# Side-chain swaps in a minibinder against a Death-on-curing family protein

The target, a bacterial Death-on-curing family protein: MSEIVWLTSDLVQAIHAQQLKLFGGPPGLRDEGALESALGRPINRAGSGEPDLAVLTAAYAFGIAKNHPFVDGNKRAALLAFVTFLGLNEIDFFVAEAEAVLMIRGLAADQIDESGFTRWIRDNWPKT

The starting minibinder, 64 residues long: MTLEEIFRELARRVKSPRSFAELARDMFRLILADNDGRPASEAARREFDRRAEAAIELYRRIHR

Backbone model:
């Protein structure tokens, strides 16, 4: 069966809360609807026929980084969400830490668009 | 949700022990990297290595 394992709101919120425990910052959601919209973005693309996990992964990162659902730590939440999504779907994605941070910052600052982030994920896709 | 509860949830969904180990290490590695572009301290790295190993041991127990 074709089974994409999707992120849940509870999981993303839990991961976000844990990283704030480690680095500080005010907890919680700024906008609950913004999180639901961000998490729905890749599901909607898949429902419209998009099969490429790289596209779906970039949609998660874009949605969280741009919709800013949390009070603080949105870039870290986007970073951890897309990596967790890849891991849940058994894609062993590896990039240098600093590179991943720069790509997320670029996405948040409108310097990298969603298709550019997708291309970056594809360029670093694990070999079979 | 505690960190252990998060990894229990992930462990139920990830079929491959190798893929789980990589995910656990990546999550902690990437958390450490978000220090305003500066590398994490040696103490922080050691703590997260220990936490990643604990998550991997939890996975093994769940799947044995």
């Amino acid at each position: 069966m074709s089974e994409i394992v999707w992120l849940t709101s509870d999981l993303v919120q839990a991961i976000h809360a844990q990283q704030l425990k480690l680095f500080g910052g005010p907890p919680g959601l700024r906008d609950e609807g913004a999180l639901e919209s961000a998490l729905g973005r890749p599901i909607n693309r898949a429902g419209s026929g998009e099969p490429d996990l790289a596209v779906l992964t970039a949609a998660y990162a874009f949605g969280i980084a741009k919709n800013h659902p949390f009070v603080d730590g949105n870039k870290r939440a986007a970073l951890l969400a897309f990596v967790t999504f890849l891991g849940l779907n058994e894609i062993d994605f590896f990039v240098a830490e600093a590179e991943a941070v720069l790509m997320i910052r670029g996405l948040a600052a409108d310097q990298i668009d969603e298709s550019g982030f997708t291309r970056w994920i594809r360029d670093n896709w694990p070999k079979t | 949700m505690t960190l252990e509860e998060i990894f229990r949830e992930l462990a139920r969904r990830v079929k491959s022990p190798r893929s789980f180990a990589e995910l656990a290490r990546d999550m902690f590695r990437l958390i450490l990297a978000d220090n305003d572009g500066r590398p994490a301290s040696e103490a922080a790295r050691r703590e997260f290595d220990r936490r990643a190993e604990a998550a991997i041991e939890l996975y093994r127990r769940i799947h044995r």

The site was a mostly helical face of the target. The binder's first helix lay against target Leu11, Ala14, Ile15, Gln18 and Leu88. Its second helix ran across target Leu79, Leu80, Val83 and Gly87, reaching the loop from Glu90 to Val95 and, beyond it, Glu97. Its third helix touched target Leu22.

All structures and outcomes here were computed, and none was tested by experiment. Each candidate was made from the best design so far, the template, and compared with it.

## R13H

One would expect the R13H candidate to bind more tightly than the starting design. Binder Arg13, at the end of the first helix, had rested against target Val5 and Leu88, and histidine kept both partners, while neighbouring binder Val14 picked up target Glu90. A compact, largely neutral ring may suit this nonpolar patch better than a long cation, though the contacts changed too little to settle that. R13H was carried forward.

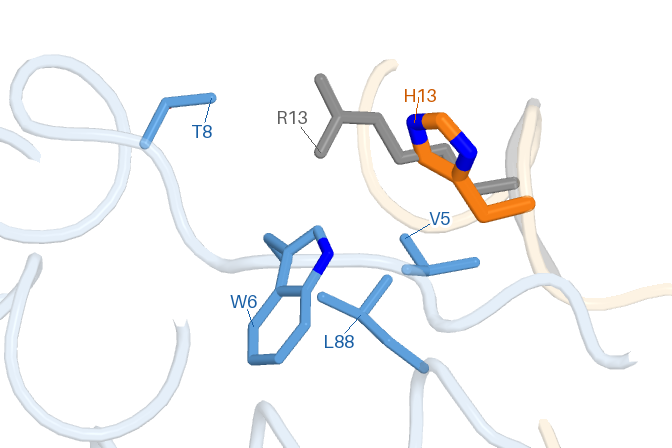
R13H, with the old side chain in gray, the new one in orange, and target Val5, Trp6, Thr8 and Leu88 in blue. Dashes in these pictures mark polar contacts in a single prediction; the discussion ignores those that don't recur across predictions.

## D26Q

With D26Q in place, the binder was predicted to hold the target better. Asp26, in the binder's second helix, had only grazed target Val83 and Phe93. The longer glutamine settled against Val83 and hydrogen-bonded to the Phe93 backbone, and binder Glu22 gained target Phe94. Some contacts went, including the hydrogen bond from binder Arg29 to the target Val95 backbone. Greater reach and the removal of a charge beside nonpolar residues probably outweighed those losses. D26Q joined the template.

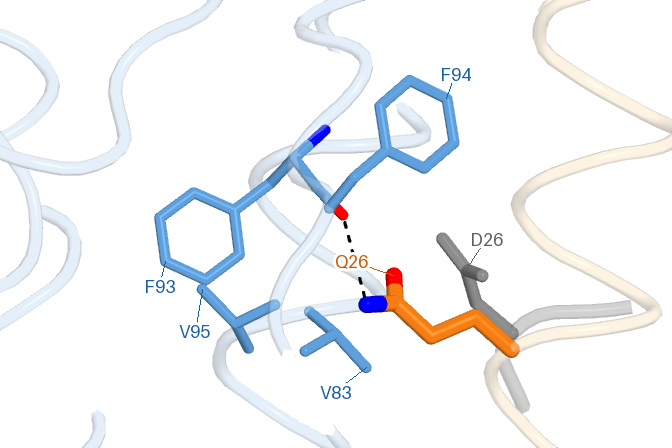
D26Q beside target Val83, Phe93, Phe94 and Val95.

## V14I

The V14I candidate's predicted binding paralleled the template's. In the loop after the binder's first helix, Val14 had touched target Leu88. Isoleucine reached Gly87 as well, and binder Leu23 regained target Val83. The extra packing brought no evident benefit, and the template kept valine.

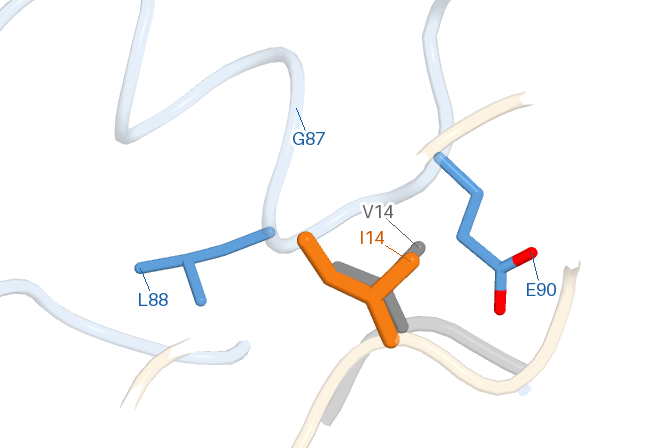
V14I with target Gly87, Leu88 and Glu90.

## I6F and S16K

Weaker binding would be expected of the candidate combining I6F and S16K. Ile6, in the binder's first helix, had fitted against target Ala14, Ile15 and Gln18, whereas phenylalanine lay against Leu11, Ile15 and Thr84. Binder Met1 also lost its backbone hydrogen bond to target Gln18. In the binder's loop, Ser16 had made a backbone hydrogen bond to target Glu90, which Lys16 hardly reached. Either swap could have done the damage, and neither was kept.

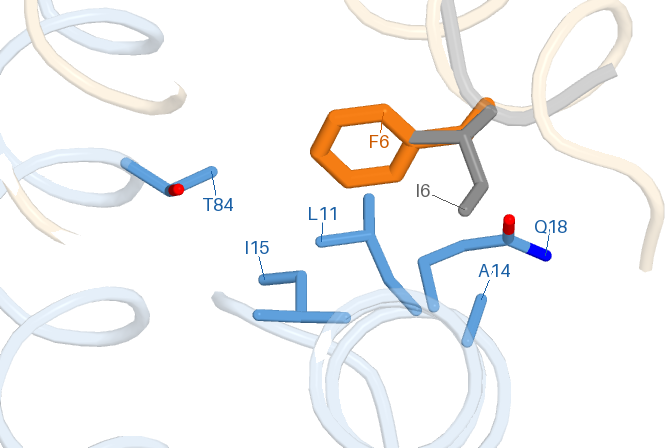
I6F among target Leu11, Ala14, Ile15, Gln18 and Thr84.

## E9Y

With E9Y, the modelled binding stayed about the same. Glu9, on the binder's first helix, had no stable partner on the target. Tyrosine found target Leu11, while binder Glu22 let go of target Phe94. The new contact may have been too peripheral to matter, and the template was unchanged.

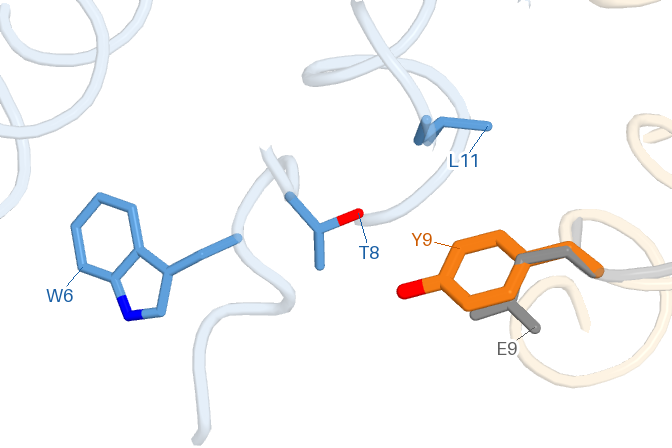
E9Y near target Trp6, Thr8 and Leu11.

## Q26L

The Q26L candidate matched the template in predicted binding. Binder Leu26 stayed against target Val83 but could not make glutamine's hydrogen bond to the Phe93 backbone, and contacts elsewhere came and went. That bond therefore looked dispensable, suggesting that the earlier gain over aspartate came from packing or from losing the charge. Gln26 stayed.

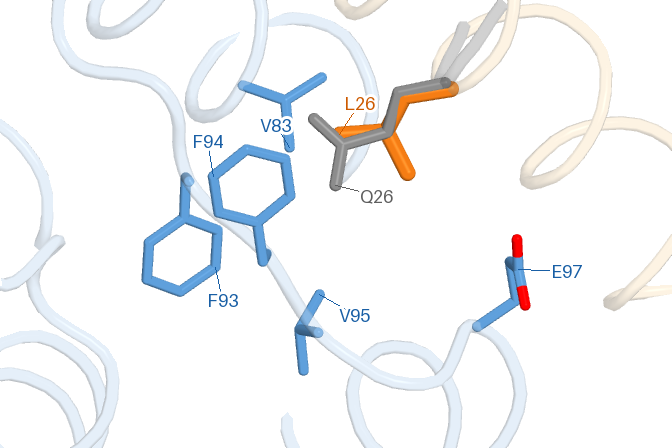
Q26L with target Val83, Phe93, Phe94, Val95 and Glu97.

## E22D

One would expect the E22D candidate to bind about as tightly as the template. In the binder's second helix, aspartate preserved glutamate's contact with target Phe94, but put its negative charge close to target Asp92. Any repulsion apparently cost little relative to the acid already there. The swap was not taken up.

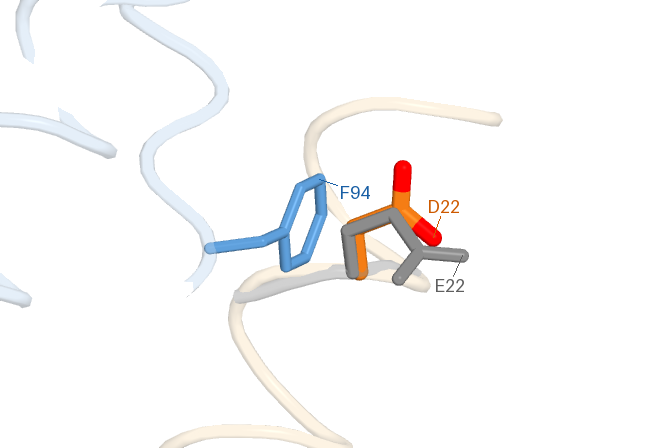
E22D next to target Phe94.

## I6Y

With I6Y in place, predicted binding was far worse. Like phenylalanine, binder Tyr6 left target Ala14 and Gln18 for Leu11 and Thr84 while keeping Ile15. It hydrogen-bonded to Thr84, but the backbone hydrogen bonds from binder Met1 to target Gln18 and from binder Ser16 to target Glu90 disappeared, as did binder Leu10's contact with target Leu11. The ring was probably too bulky to let the first helix seat as before. Ile6 was retained.

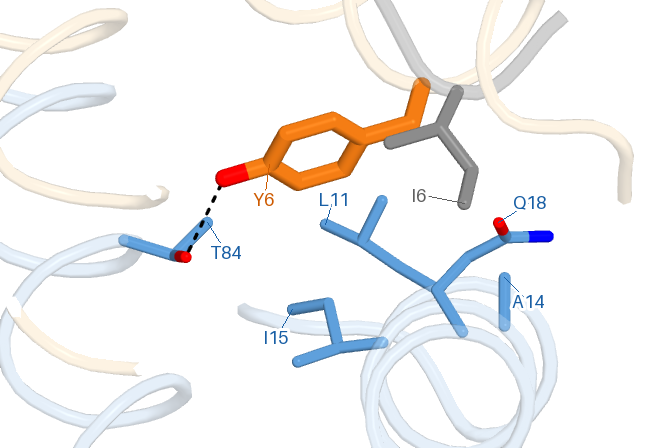
I6Y among target Leu11, Ala14, Ile15, Gln18 and Thr84.

## V14I and E22R

The candidate carrying V14I and E22R outperformed the template in computed binding. Binder Ile14 again added target Gly87 to its contact with Leu88. Where binder Glu22 had leaned on target Phe94, arginine formed a salt bridge with Asp92 and a hydrogen bond to the Phe93 backbone.

V14I alone had made no difference on this same template, so the gain most likely came from the arginine complementing an acidic target loop, although cooperation between the swaps could not be excluded. Both were carried forward.

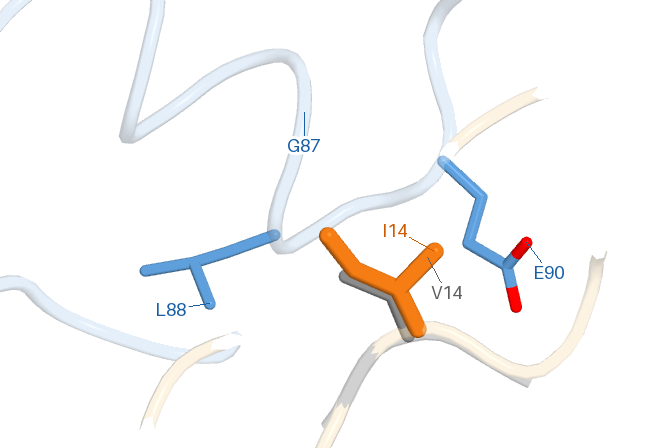
V14I against target Gly87, Leu88 and Glu90.

## L23F and M27V

One would expect far weaker binding from L23F together with M27V, both in the middle of the binder's second helix. Binder Phe23 kept leucine's contacts with target Val83 and Gly87 and added Thr84. Binder Met27 had reached target Ile15 and Leu80, but the shorter valine merely brushed Leu80 and Val83. Nearby, binder Arg22 lost its hydrogen bond to target Phe93, and binder Gln26 came off target Val83. Crowding at one position and a gap at the other would explain the result, but their shares could not be separated. Both swaps were dropped.

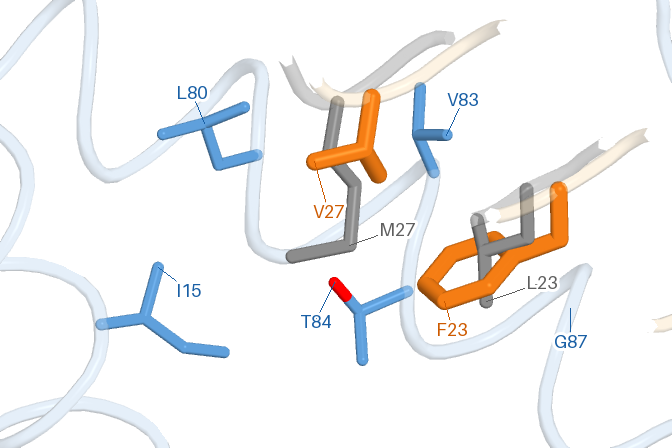
L23F and M27V with target Ile15, Leu80, Val83, Thr84 and Gly87.

## E9Y on the updated template

With E9Y introduced again, predicted binding was essentially unchanged. Tyrosine rested on target Leu11, which binder Glu9 had only skimmed, and binder Phe48 lost target Phe23. Covering Leu11 from this position had now brought no net gain on either template, and Glu9 remained.

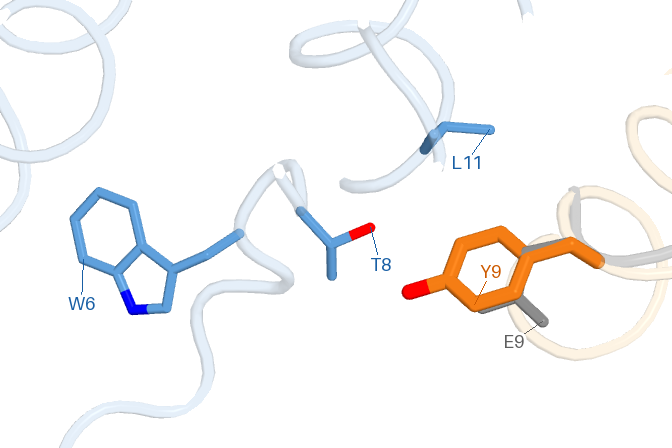
E9Y alongside target Trp6, Thr8 and Leu11.

## M1K

The M1K candidate's modelled binding was level with the template's. At the binder's N-terminus, lysine preserved methionine's contact with target Ala14 and its backbone hydrogen bond to Gln18, and added a salt bridge with target Asp10. However, binder Glu9 now lay close to that same acid. This repulsion may have offset the bridge, and ion pairs at a chain end are often worth little anyway. Met1 stayed.

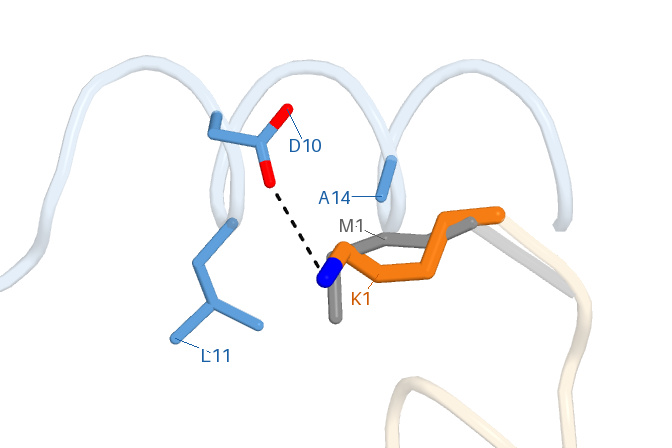
M1K near target Asp10, Leu11 and Ala14.

## I6M

The I6M candidate would be expected to bind more weakly than the template. Binder Met6 held on to target Ala14 and Ile15 but lost Gln18, and gains elsewhere, such as binder Leu30 meeting target Leu80, did not compensate. Every replacement for Ile6 had given up the Gln18 contact, which suggested that the compact, branched shape of isoleucine mattered beyond its hydrophobicity. The template kept it.

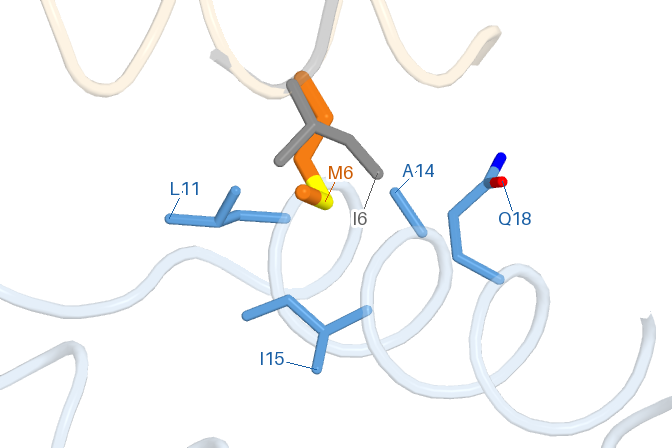
I6M with target Leu11, Ala14, Ile15 and Gln18.

## R29Y and F48W

With R29Y and F48W in place, the binder was predicted to bind less well. In its second helix, Tyr29 still touched target Glu97 but lacked arginine's salt bridge to it. In its third helix, Phe48 had contacted target Leu22 and Phe23, and the larger tryptophan kept only Leu22. Either the lost charge pair or a poorer aromatic fit could have been responsible. Neither swap was kept.

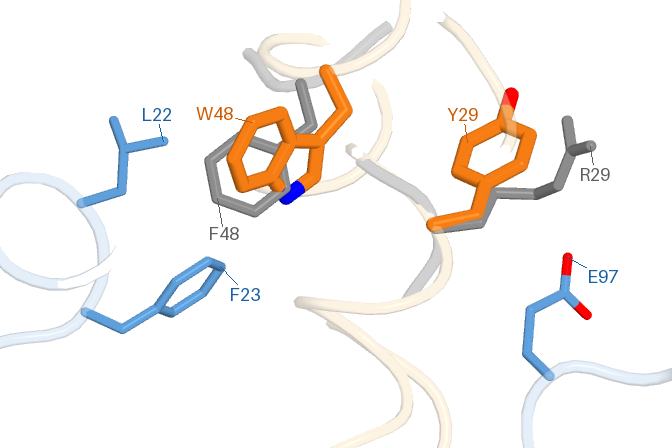
R29Y and F48W with target Leu22, Phe23 and Glu97.

## S19V

The S19V candidate's predicted binding surpassed the template's. Ser19, early in the binder's second helix, had hydrogen-bonded to target Asp92. Valine gave that up and nestled against Gly87, Glu90, Ile91 and Asp92. Its neighbours adjusted: binder Arg22 lost its hydrogen bond to target Phe93 and met Phe94, while binder Leu23 exchanged target Gly87 for Thr84. Filling the corner where the target helix ran into its loop was apparently worth more than a hydrogen bond that water could also supply. S19V entered the template.

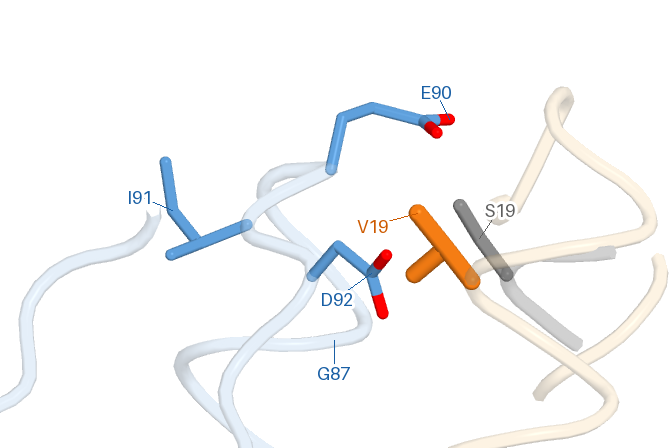
S19V against target Gly87, Glu90, Ile91 and Asp92.

## I31D

One would expect I31D to weaken binding. Ile31, late in the binder's second helix, had sat against target Gln19, Arg76 and Leu80, with a backbone hydrogen bond to Arg76. Aspartate lost all of these and made only glancing contact with target Glu97. Binder Met27, Phe28 and Leu30 also lost hydrophobic contacts, while binder Leu32 and Ala40 found new ones. The binder seemed to have shifted, probably because burying a carboxylate there was costly. Ile31 was retained.

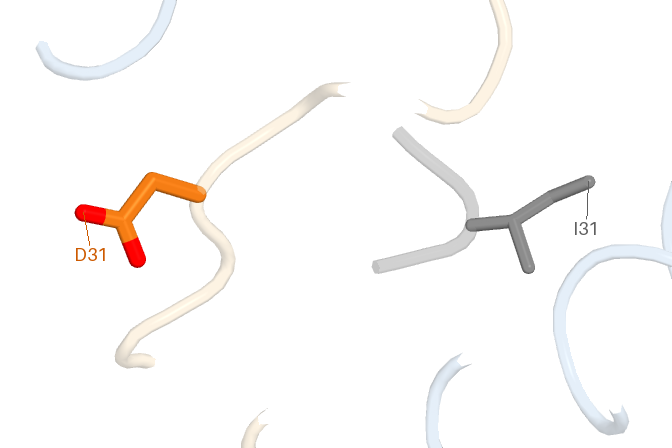
I31D, with the old binder laid onto the new pose and no target residue close enough to be drawn.

## L23Y

With L23Y, computed binding was worse than the template's. Binder Tyr23 kept leucine's contacts with target Val83 and Thr84 and added a hydrogen bond to Thr84, but binder Met27 came away from target Leu80. Both candidates with a ring at binder position 23 had fared worse, consistent with a space better sized for leucine. The swap was dropped.

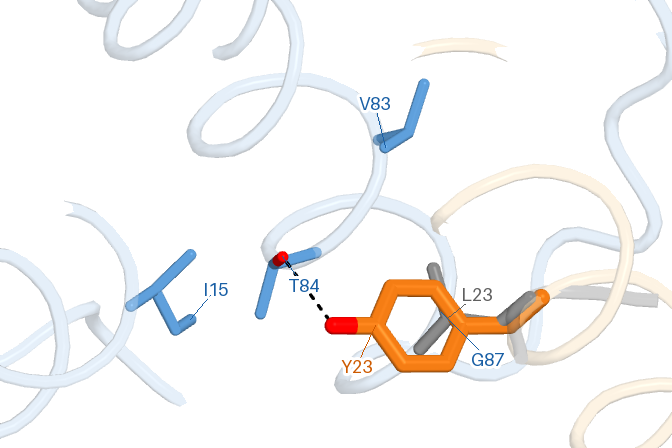
L23Y among target Ile15, Val83, Thr84 and Gly87.

## Q26L on the updated template

The Q26L candidate's predicted binding again paralleled the template's. By now binder Gln26 only brushed target Val83 and the stretch from Phe93 to Val95. Leucine made firmer contact with Val83 to no evident advantage, so the position seemed to accept either neutral side chain. Gln26 remained.

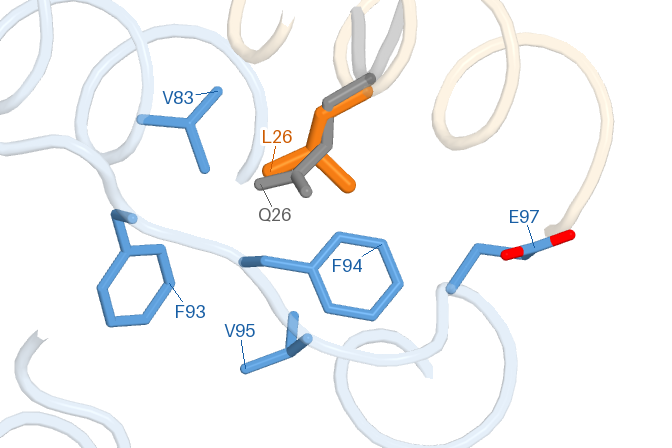
Q26L beside target Val83, Phe93, Phe94, Val95 and Glu97.

## The best design

The best design overall was the template left by S19V: MTLEEIFRELARHIKSPRVFARLARQMFRLILADNDGRPASEAARREFDRRAEAAIELYRRIHR

It carried R13H, V14I, S19V, E22R and D26Q, had a confidently modelled interface, and was predicted to bind far better than the starting design.

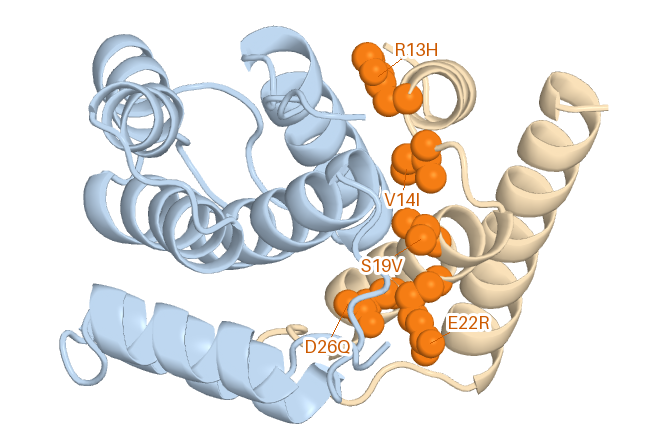
The whole final complex, with the target in pale blue, the binder in pale orange, and the side chains that differ from the start as orange spheres.

## What this target wants from a binder

The predictions favored a closely fitted aliphatic core: binder Ile6 against target Ala14, Ile15 and Gln18, and binder Leu23, Met27, Leu30 and Ile31 along the target helix from Arg76 to Thr84. They argued against rings at binder positions 6 and 23, methionine at 6 and an acid at 31. Shortening binder Met27 was also suspect, as was replacing Arg29 or Phe48, but those swaps were seen only in pairs.

Around that core, the predictions favored histidine over arginine at binder position 13, a small branched hydrophobe at 19, an uncharged glutamine or leucine at 26 and, alongside Ile14, an arginine at 22 facing target Asp92. Extra contacts from binder positions 1 and 9 made little difference. Fit appeared to count for more than hydrogen bonding: tyrosines that bonded to target Thr84 lowered predicted binding, while a valine that gave up a hydrogen bond to pack against the target's loop raised it.